Student: The target is an AhpC/TSA family protein from Brevibacterium.

Target sequence: MSERTLPDLMLPAHTGEDVPLLREAGSGGVLLVFVPYAFTPVCADELVELVALAGAFRSRGIAPLIVSCDTKYTLRAWAVAELGDEWDRVPLLSDFWPHGALSRACGVFDARRGGPHRTALLADASGSVLDEETADFGTPRDLGRFVR

Starting minibinder: SEEEVLEEFLKDHKEFPKQEAKALVKFYEEEVAKMKNPKAEKILKKLKKVKDKDLKKKIALVVQLNKLRYKYYLEEEEEEEEEEEEEEEQ

Predicted structure:
């Protein structure tokens, strides 16, 4: 079967913990929000938006996660700068080492730009991808569409 | 406090593993080479001199490079769109 499923990978989070991706899938699944670079304008707005929506996702059993090819150190600094006291509300996962391992396994790595496409993947509790949306580079997306 | 949250994290994780440190420099060398931007080249030179244990300074330089990379790729996207429109009009 050629149906896409999330890989059995563990990624370091900005919290200092290592996150097993499939264990985070919860009863309602997981939303992986790939962002190209920490500390850029559109990505910063999306970080704030996802944190604001985290309760809605979690009430449906969906774990919201952000992924970029930045190191966990840069991601921690980013979360603190953008979210203040809410810096740990949503895990930010580092796909830096091996570079783009998760992004490549999901088919969302942009080799030209050296990071993930602006793709959001919704997957169920077993890790099967149910929905996908990719926005153009530099274009905002509506993450709220995934909570219906 | 926000500063304390970051400082405590850096204290507990104060070194890049050597493989990751080399990968970081190699990645930004390749990215900066594409950009042909003297400001990015200057920042890259500083990044190469930062000791692996000085994470705060590495983060600051990487942030500057990411902002320049973002601008570079945004401009490249706009140029490609213009070229495609010109070809279609011919």
């Amino acid at each position: 079967m050629s149906e896409r499923t999330l890989p059995d990978l563990m990624l370091p989070a900005h919290t200092g913990e290592d996150v097993p991706l499939l264990r985070e899938a919860g009863s309602g699944g997981v939303l992986l929000v790939f962002v190209p670079y920490a500390f850029t304008p559109v990505c910063a707005d999306e970080l704030v938006e996802l944190v604001a929506l985290a309760g809605a996702f979690r009430s449906r059993g969906i774990a919201p996660l952000i992924v970029s090819c930045d190191t966990k150190y840069t991601l921690r600094a980013w979360a603190v700068a953008e979210l203040g006291d809410e810096w740990d509300r949503v895990p930010l996962l580092s796909d830096f080492w091996p570079h783009g391992a998760l992004s490549r396994a999901c088919g969302v790595f942009d080799a030209r730009r050296g990071g993930p496409h602006r793709t959001a993947l919704l997957a169920d509790a077993s890790g099967s991808v149910l929905d996908e949306e990719t926005a153009d580079f530099g274009t905002p997306r509506d993450l709220g569409r995934f909570v219906r | 406090s926000e500063e304390e949250v970051l400082e405590e994290f850096l204290k507990d994780h104060k070194e890049f593993p050597k493989q990751e440190a080399k990968a970081l420099v190699k990645f930004y060398e390749e990215e900066v080479a594409k950009m042909k931007n003297p400001k990015a080249e200057k920042i890259l030179k500083k990044l190469k001199k930062v000791k692996d244990k000085d994470l705060k300074k590495k983060i600051a330089l990487v942030v500057q490079l990411n902002k320049l990379r973002y601008k570079y790729y945004l401009e490249e996207e706009e140029e490609e769109e213009e070229e495609e429109e010109e070809e279609e009009e011919q």

Tutor: The structures and binding outcomes here all come from computer prediction, not measurement.

Student: What happens to the binder with E2Q, N37S and V63A?

Tutor: Predicted binding is stronger, making this the working design. Gln2 keeps the old glutamate's place against target Val80 and Gly84, and loop position 37 has no lasting contact either way. In helix 4, Ala63 still meets target Phe39, while binder Lys67 now reaches Phe39 too and Ile59 gains target Thr74 and Ala77. The smaller alanine may let the helix settle closer, though it is not tested alone.

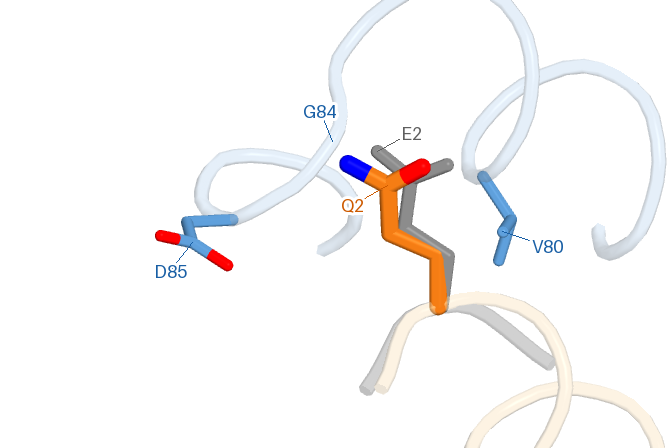
E2Q near target Val80, Gly84 and Asp85, with the old side chain gray, the new one orange and target residues blue. Each close-up shows one of several predicted models, with close polar atoms joined by dashes; the description keeps to bonds found in a majority of the models.

Student: And F16M, V62A and Y72F on top of that?

Tutor: Computed binding goes up, and all three are kept. In the binder's loop, Met16 holds target Tyr73 but gives up the phenylalanine's contact with Thr71. Position 62 still only grazes the target, and 72 makes no steady contact. Binder Glu20 and Phe27 gain target Phe96, which may help, although Glu20 leaves Trp97.

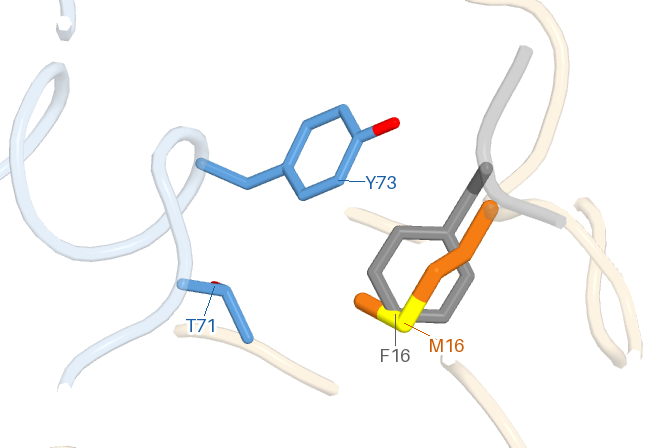
F16M beside target Thr71 and Tyr73.

Student: What about L6H, E76L and E77M?

Tutor: Predicted binding is weaker, so we keep the working design. Leu6 in helix 1 rests on target Ala77, whereas the more polar histidine only brushes Arg76. In helix 4, Glu76 and Glu77 lose their salt bridges to target Arg112 and Arg113. Met77 finds target Phe137, but that apparently cannot offset the losses.

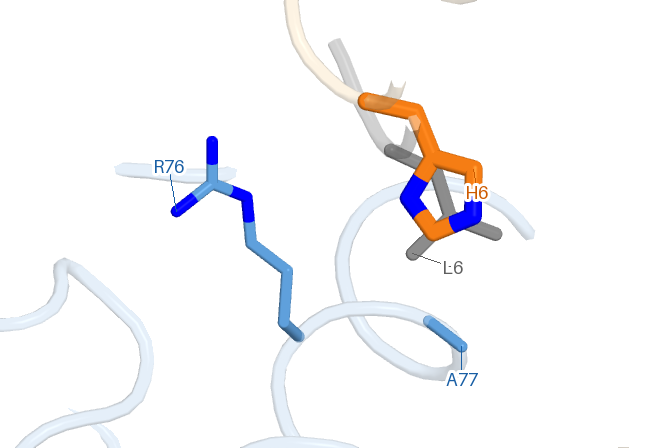
L6H with target Arg76 and Ala77.

Student: How do V5A, E31L and L74I fare?

Tutor: Computed binding goes down, and they are dropped. Ala5 keeps valine's backbone hydrogen bond to target Arg76 and its contact with Trp87, but no longer reaches Val80. Leu31 loses a faint contact, and Ile74 meets target Phe137 as leucine does. Binder Arg69 also loses its hydrogen bonds to the backbone of target Arg113 and Gly114, so the cost may be spread across the interface.

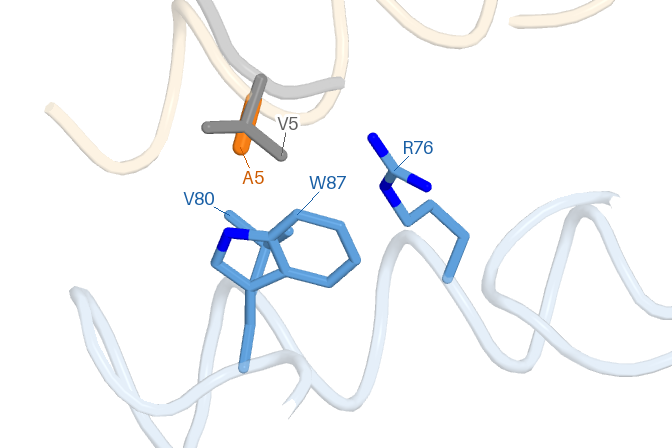
V5A with target Arg76, Val80 and Trp87.

Student: Suppose we make H13F and R69M?

Tutor: Predicted binding is about the same, and the working design stays. Phe13 lies against target Lys72 and Tyr73, without histidine's hydrogen bond to Lys72. Met69 keeps target Tyr37 but cannot make arginine's hydrogen bonds to the target backbone. New packing, including binder Gln19 and Glu20 on target Trp97, may compensate.

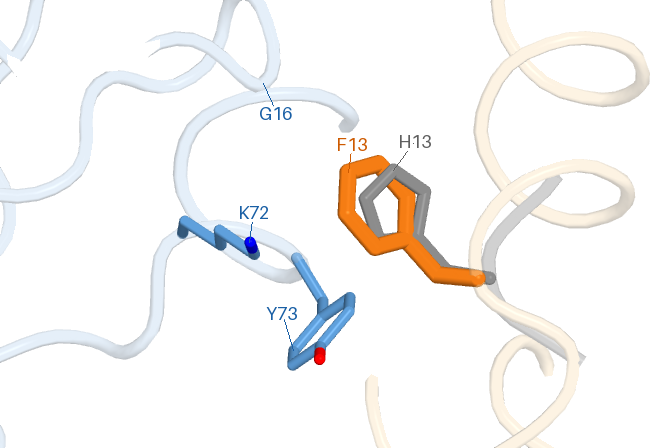
H13F near target Gly16, Lys72 and Tyr73.

Student: What do P17T and E76M do?

Tutor: They make predicted binding weaker and are set aside. Loop residue Pro17 skims target Tyr73, while threonine has no steady contact and may loosen the loop. Met76 touches target Arg112 but cannot pair with its charge. As with E76L, a lost salt bridge accompanies a decline, though other changes are present both times.

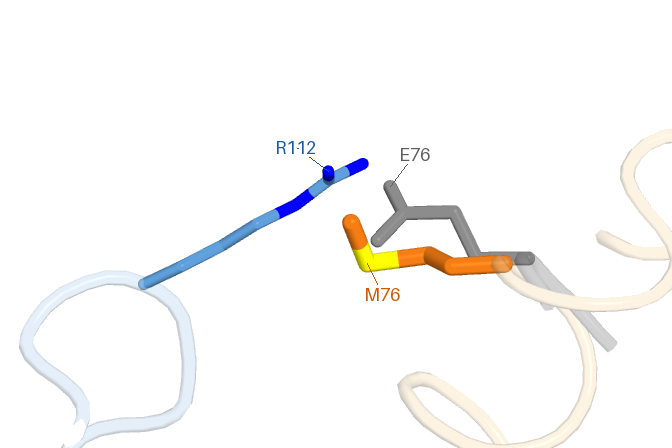
E76M beside target Arg112.

Student: And K34Q, N66R and E77A?

Tutor: Computed binding goes down sharply, so none is kept. Asn66 in helix 4 hydrogen-bonds to target Asp70 and the Ala38 backbone. Arg66 instead forms a salt bridge with Asp70 and a hydrogen bond to the target's Cys69 backbone. Meanwhile Gln34 loses lysine's bonds to the backbone of target Ala111 and Arg112, Ala77 loses the bridge to Arg113, and binder Arg69 loses its backbone partners. The new charge pair seems a poor trade for that network.

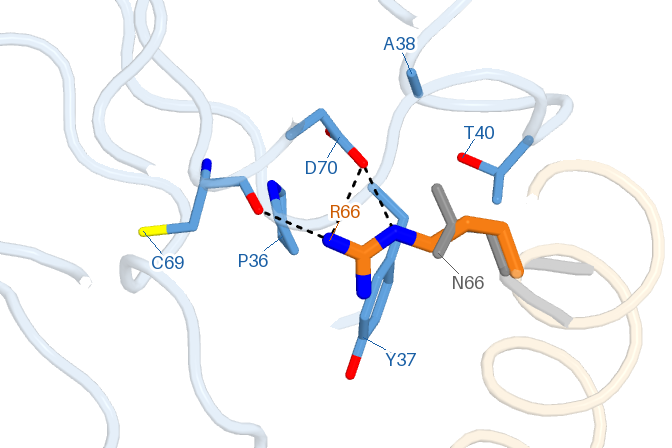
N66R among target Tyr37, Ala38, Cys69 and Asp70.

Student: Where do L6Y, F27L and R69N take us?

Tutor: To weaker predicted binding, so they are discarded. Tyr6 meets target Ala77 just as leucine does. In helix 2, Phe27 spans target Phe96, His99 and Gly114, but the smaller leucine misses Gly114. Asn69 retains target Tyr37 without arginine's hydrogen bonds. The methionine round loses those too without a decline, so they may not be the whole explanation.

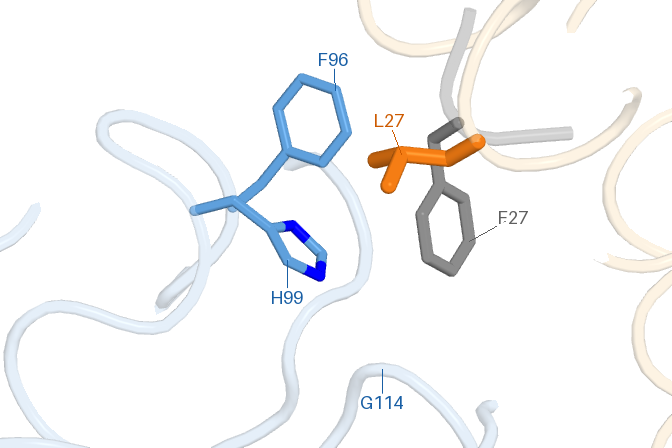
F27L with target Phe96, His99 and Gly114.

Student: What comes of H13Q and E20I?

Tutor: Predicted binding is stronger, and this becomes the working design. Gln13 preserves histidine's hydrogen bond to target Lys72 and its packing against Tyr73. In helix 2, Glu20 touches only target Phe96, whereas Ile20 covers both Phe96 and Trp97, and binder Gln19 joins it on Trp97. A hydrophobic side chain plausibly suits those rings better than a charged one, though the pair shares the credit.

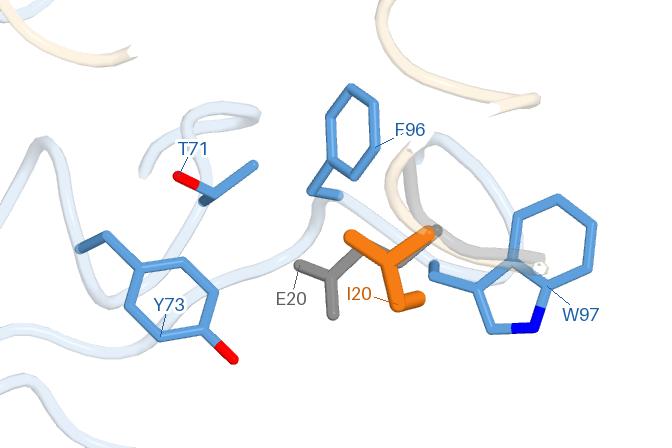
E20I near target Thr71, Tyr73, Phe96 and Trp97.

Student: How about L6I with Y70F?

Tutor: Computed binding goes down, and we keep neither. The differently branched Ile6 shifts from target Arg76 and Ala77 to Val80, and binder Gln13 loses its hydrogen bond. In helix 4, Phe70 keeps tyrosine's contacts with target Tyr37, Thr40, Pro41 and Phe137 and adds Gly138. The disturbance in helix 1 looks the likelier cause.

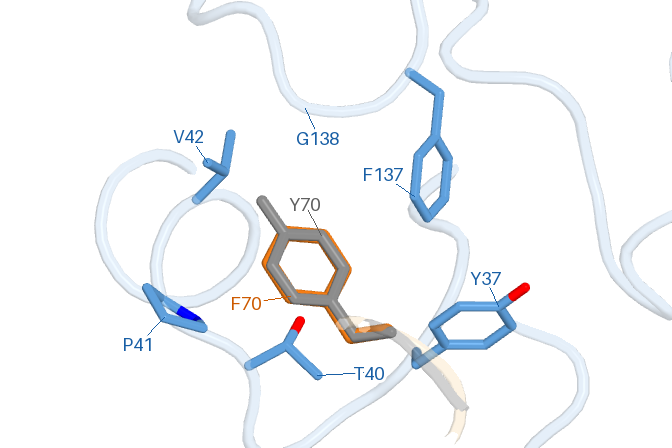
Y70F among target Tyr37, Thr40, Pro41, Phe137 and Gly138.

Student: And Y70F with D12V?

Tutor: Predicted binding is weaker here too, so the working design stands. Phe70 has the same partners as tyrosine, and position 12 makes no steady contact before or after. Binder Gln13 again loses its bond to target Lys72, and Ile59 leaves target Ala77. The changed residues' own contacts don't explain the decline.

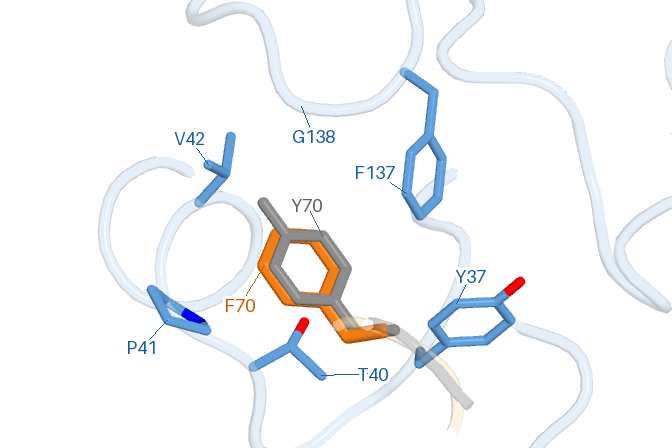
Y70F with target Tyr37, Thr40, Pro41 and Phe137.

Student: What happens with F9W, Y70K and Y73P?

Tutor: Predicted binding is far weaker, with no reliable placement of the binder, and the set is rejected. In the working design, Phe9 fits against target Lys72, Tyr73 and Arg76, where tryptophan could be too bulky. Lys70 would put a charge on a largely hydrophobic patch. The binder's own Tyr73 contacts target Tyr37, Arg113 and Phe137 and hydrogen-bonds to the Arg112 backbone, and proline would remove that ring and could kink helix 4. Any of these might be responsible.

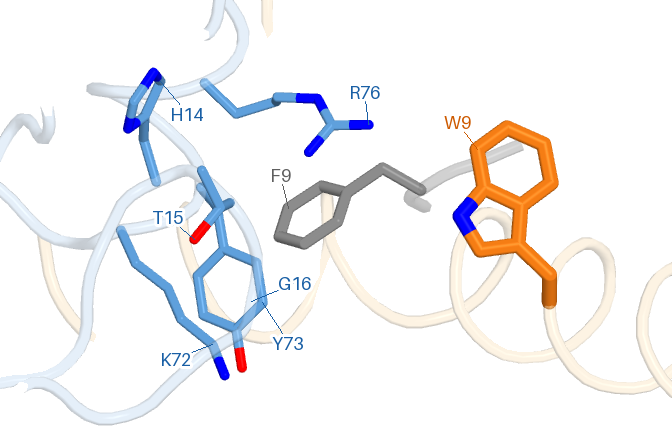
F9W laid onto the earlier design's pose, near target Lys72, Tyr73 and Arg76.

Student: What about L6I with Q13F?

Tutor: Computed binding goes down, so both are left behind. Ile6 keeps target Ala77 but loses Arg76. Phe13 trades the hydrogen bond to target Lys72 for broader packing that reaches Gly16 and Arg76. Binder Phe9 takes over Val5's contacts with target Arg76, Val80 and Trp87, suggesting that helix 1 slides. Phenylalanine at 13 is tolerated in the earlier pairing, which casts some suspicion on Ile6.

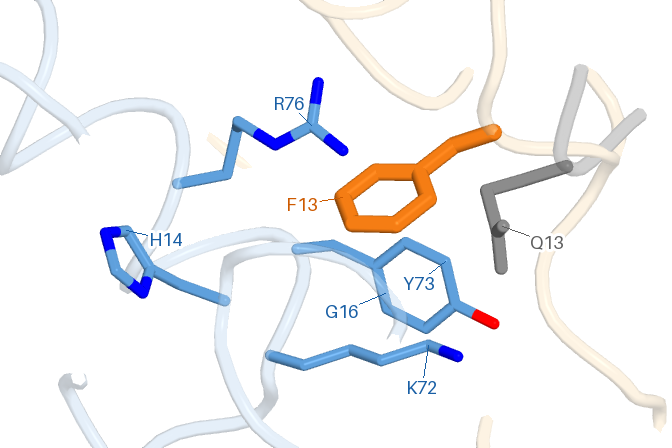
Q13F near target Gly16, Lys72, Tyr73 and Arg76.

Student: And Y70F with E80R?

Tutor: Computed binding hardly moves, and the working design is retained. Phe70 again matches tyrosine's contacts, so the hydroxyl may matter little. Arg80 replaces a salt bridge to target Arg112 with packing, despite bringing positive charge near Arg112 and Arg113. This bridge, farther along helix 4, seems dispensable.

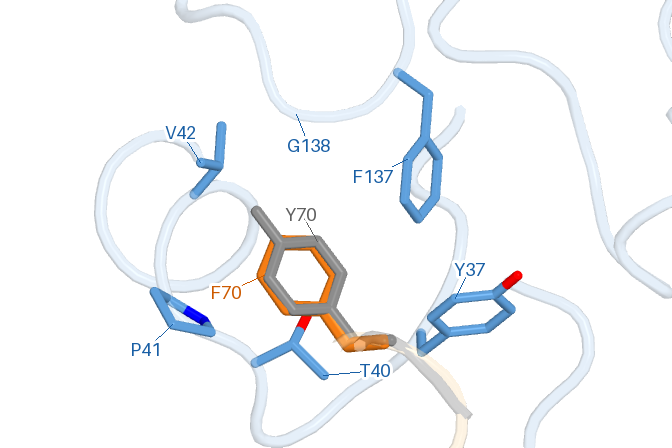
Y70F near target Tyr37, Pro41, Val42 and Phe137.

Student: How do A23G, F27W and A63D turn out?

Tutor: Predicted binding is much weaker, with no dependable bound structure, so they go no further. Ala23 normally nestles against target Phe96 and Trp97, and glycine would remove its methyl group and could destabilize helix 2. Trp27 might crowd the site around target His99 and Gly114, while Asp63 would set a charge against target Phe39. These possibilities cannot be separated.

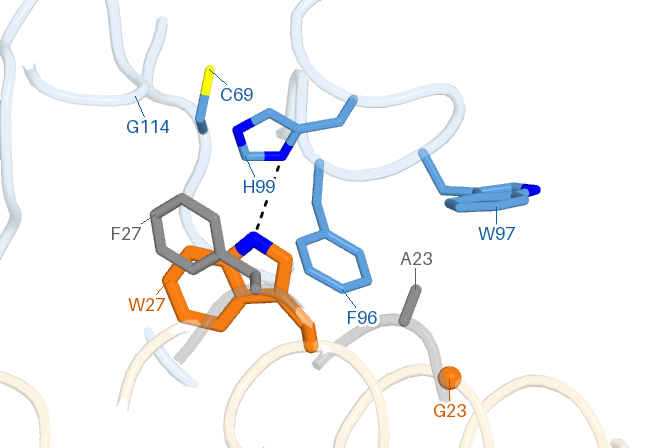
F27W and A23G near target Phe96, Trp97, His99 and Gly114.

Student: What of Q13Y, Q19Y and L74A?

Tutor: Computed binding goes down steeply, and they are not adopted. Tyr13 hydrogen-bonds to the backbone of target Gly16 instead of to Lys72. Tyr19 still lies on target Trp97 but lacks glutamine's hydrogen bond to it. Ala74 offers target Phe137 less surface than leucine. These losses may contribute, but don't fully explain so large a drop.

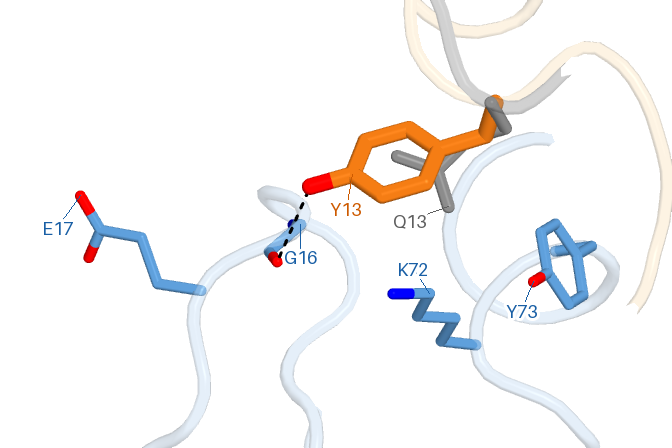
Q13Y near target Gly16, Glu17, Lys72 and Tyr73.

Student: Which design is best overall?

Tutor: The one carrying E2Q, H13Q, F16M, E20I, N37S, V62A, V63A and Y72F. Its predicted binding is far stronger than the starting design's, and its interface is modelled with confidence.

Final sequence: SQEEVLEEFLKDQKEMPKQIAKALVKFYEEEVAKMKSPKAEKILKKLKKVKDKDLKKKIALAAQLNKLRYKFYLEEEEEEEEEEEEEEEQ

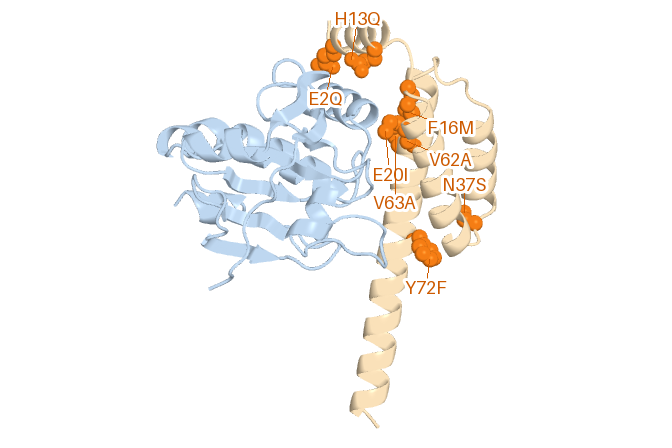
The final complex, with the target pale blue, the binder pale orange and side chains that differ from the start as orange spheres.

Student: So what does this target want from a binder?

Tutor: The predictions favor hydrophobic packing supported by polar contacts, though grouped changes make each position's role an inference. In helix 1, they favor Val5, Leu6 and Phe9 along the target helix from Lys72 to Val80, with Gln13 bonding to Lys72. In helix 2, small Ala23, aliphatic Ile20 and aromatic Phe27 cover the patch around target Phe96 and Trp97, with Gln19 bonding to Trp97.

In helix 4, they favor small, nonpolar Ala63 against target Phe39, Asn66 bonding to Asp70, and aromatic rings at binder 70 and 73, with Leu74, around target Tyr37 and Phe137. Binder Lys34 and Arg69 donate hydrogen bonds to the target backbone from Arg112 to Gly114, while Glu76 and Glu77 pair with the arginines there.

The predictions argue against sets of changes that strip away those polar contacts, replace Leu6, put charges on hydrophobic patches, enlarge the rings at 9 or 27, or place proline or glycine in the contacting helices.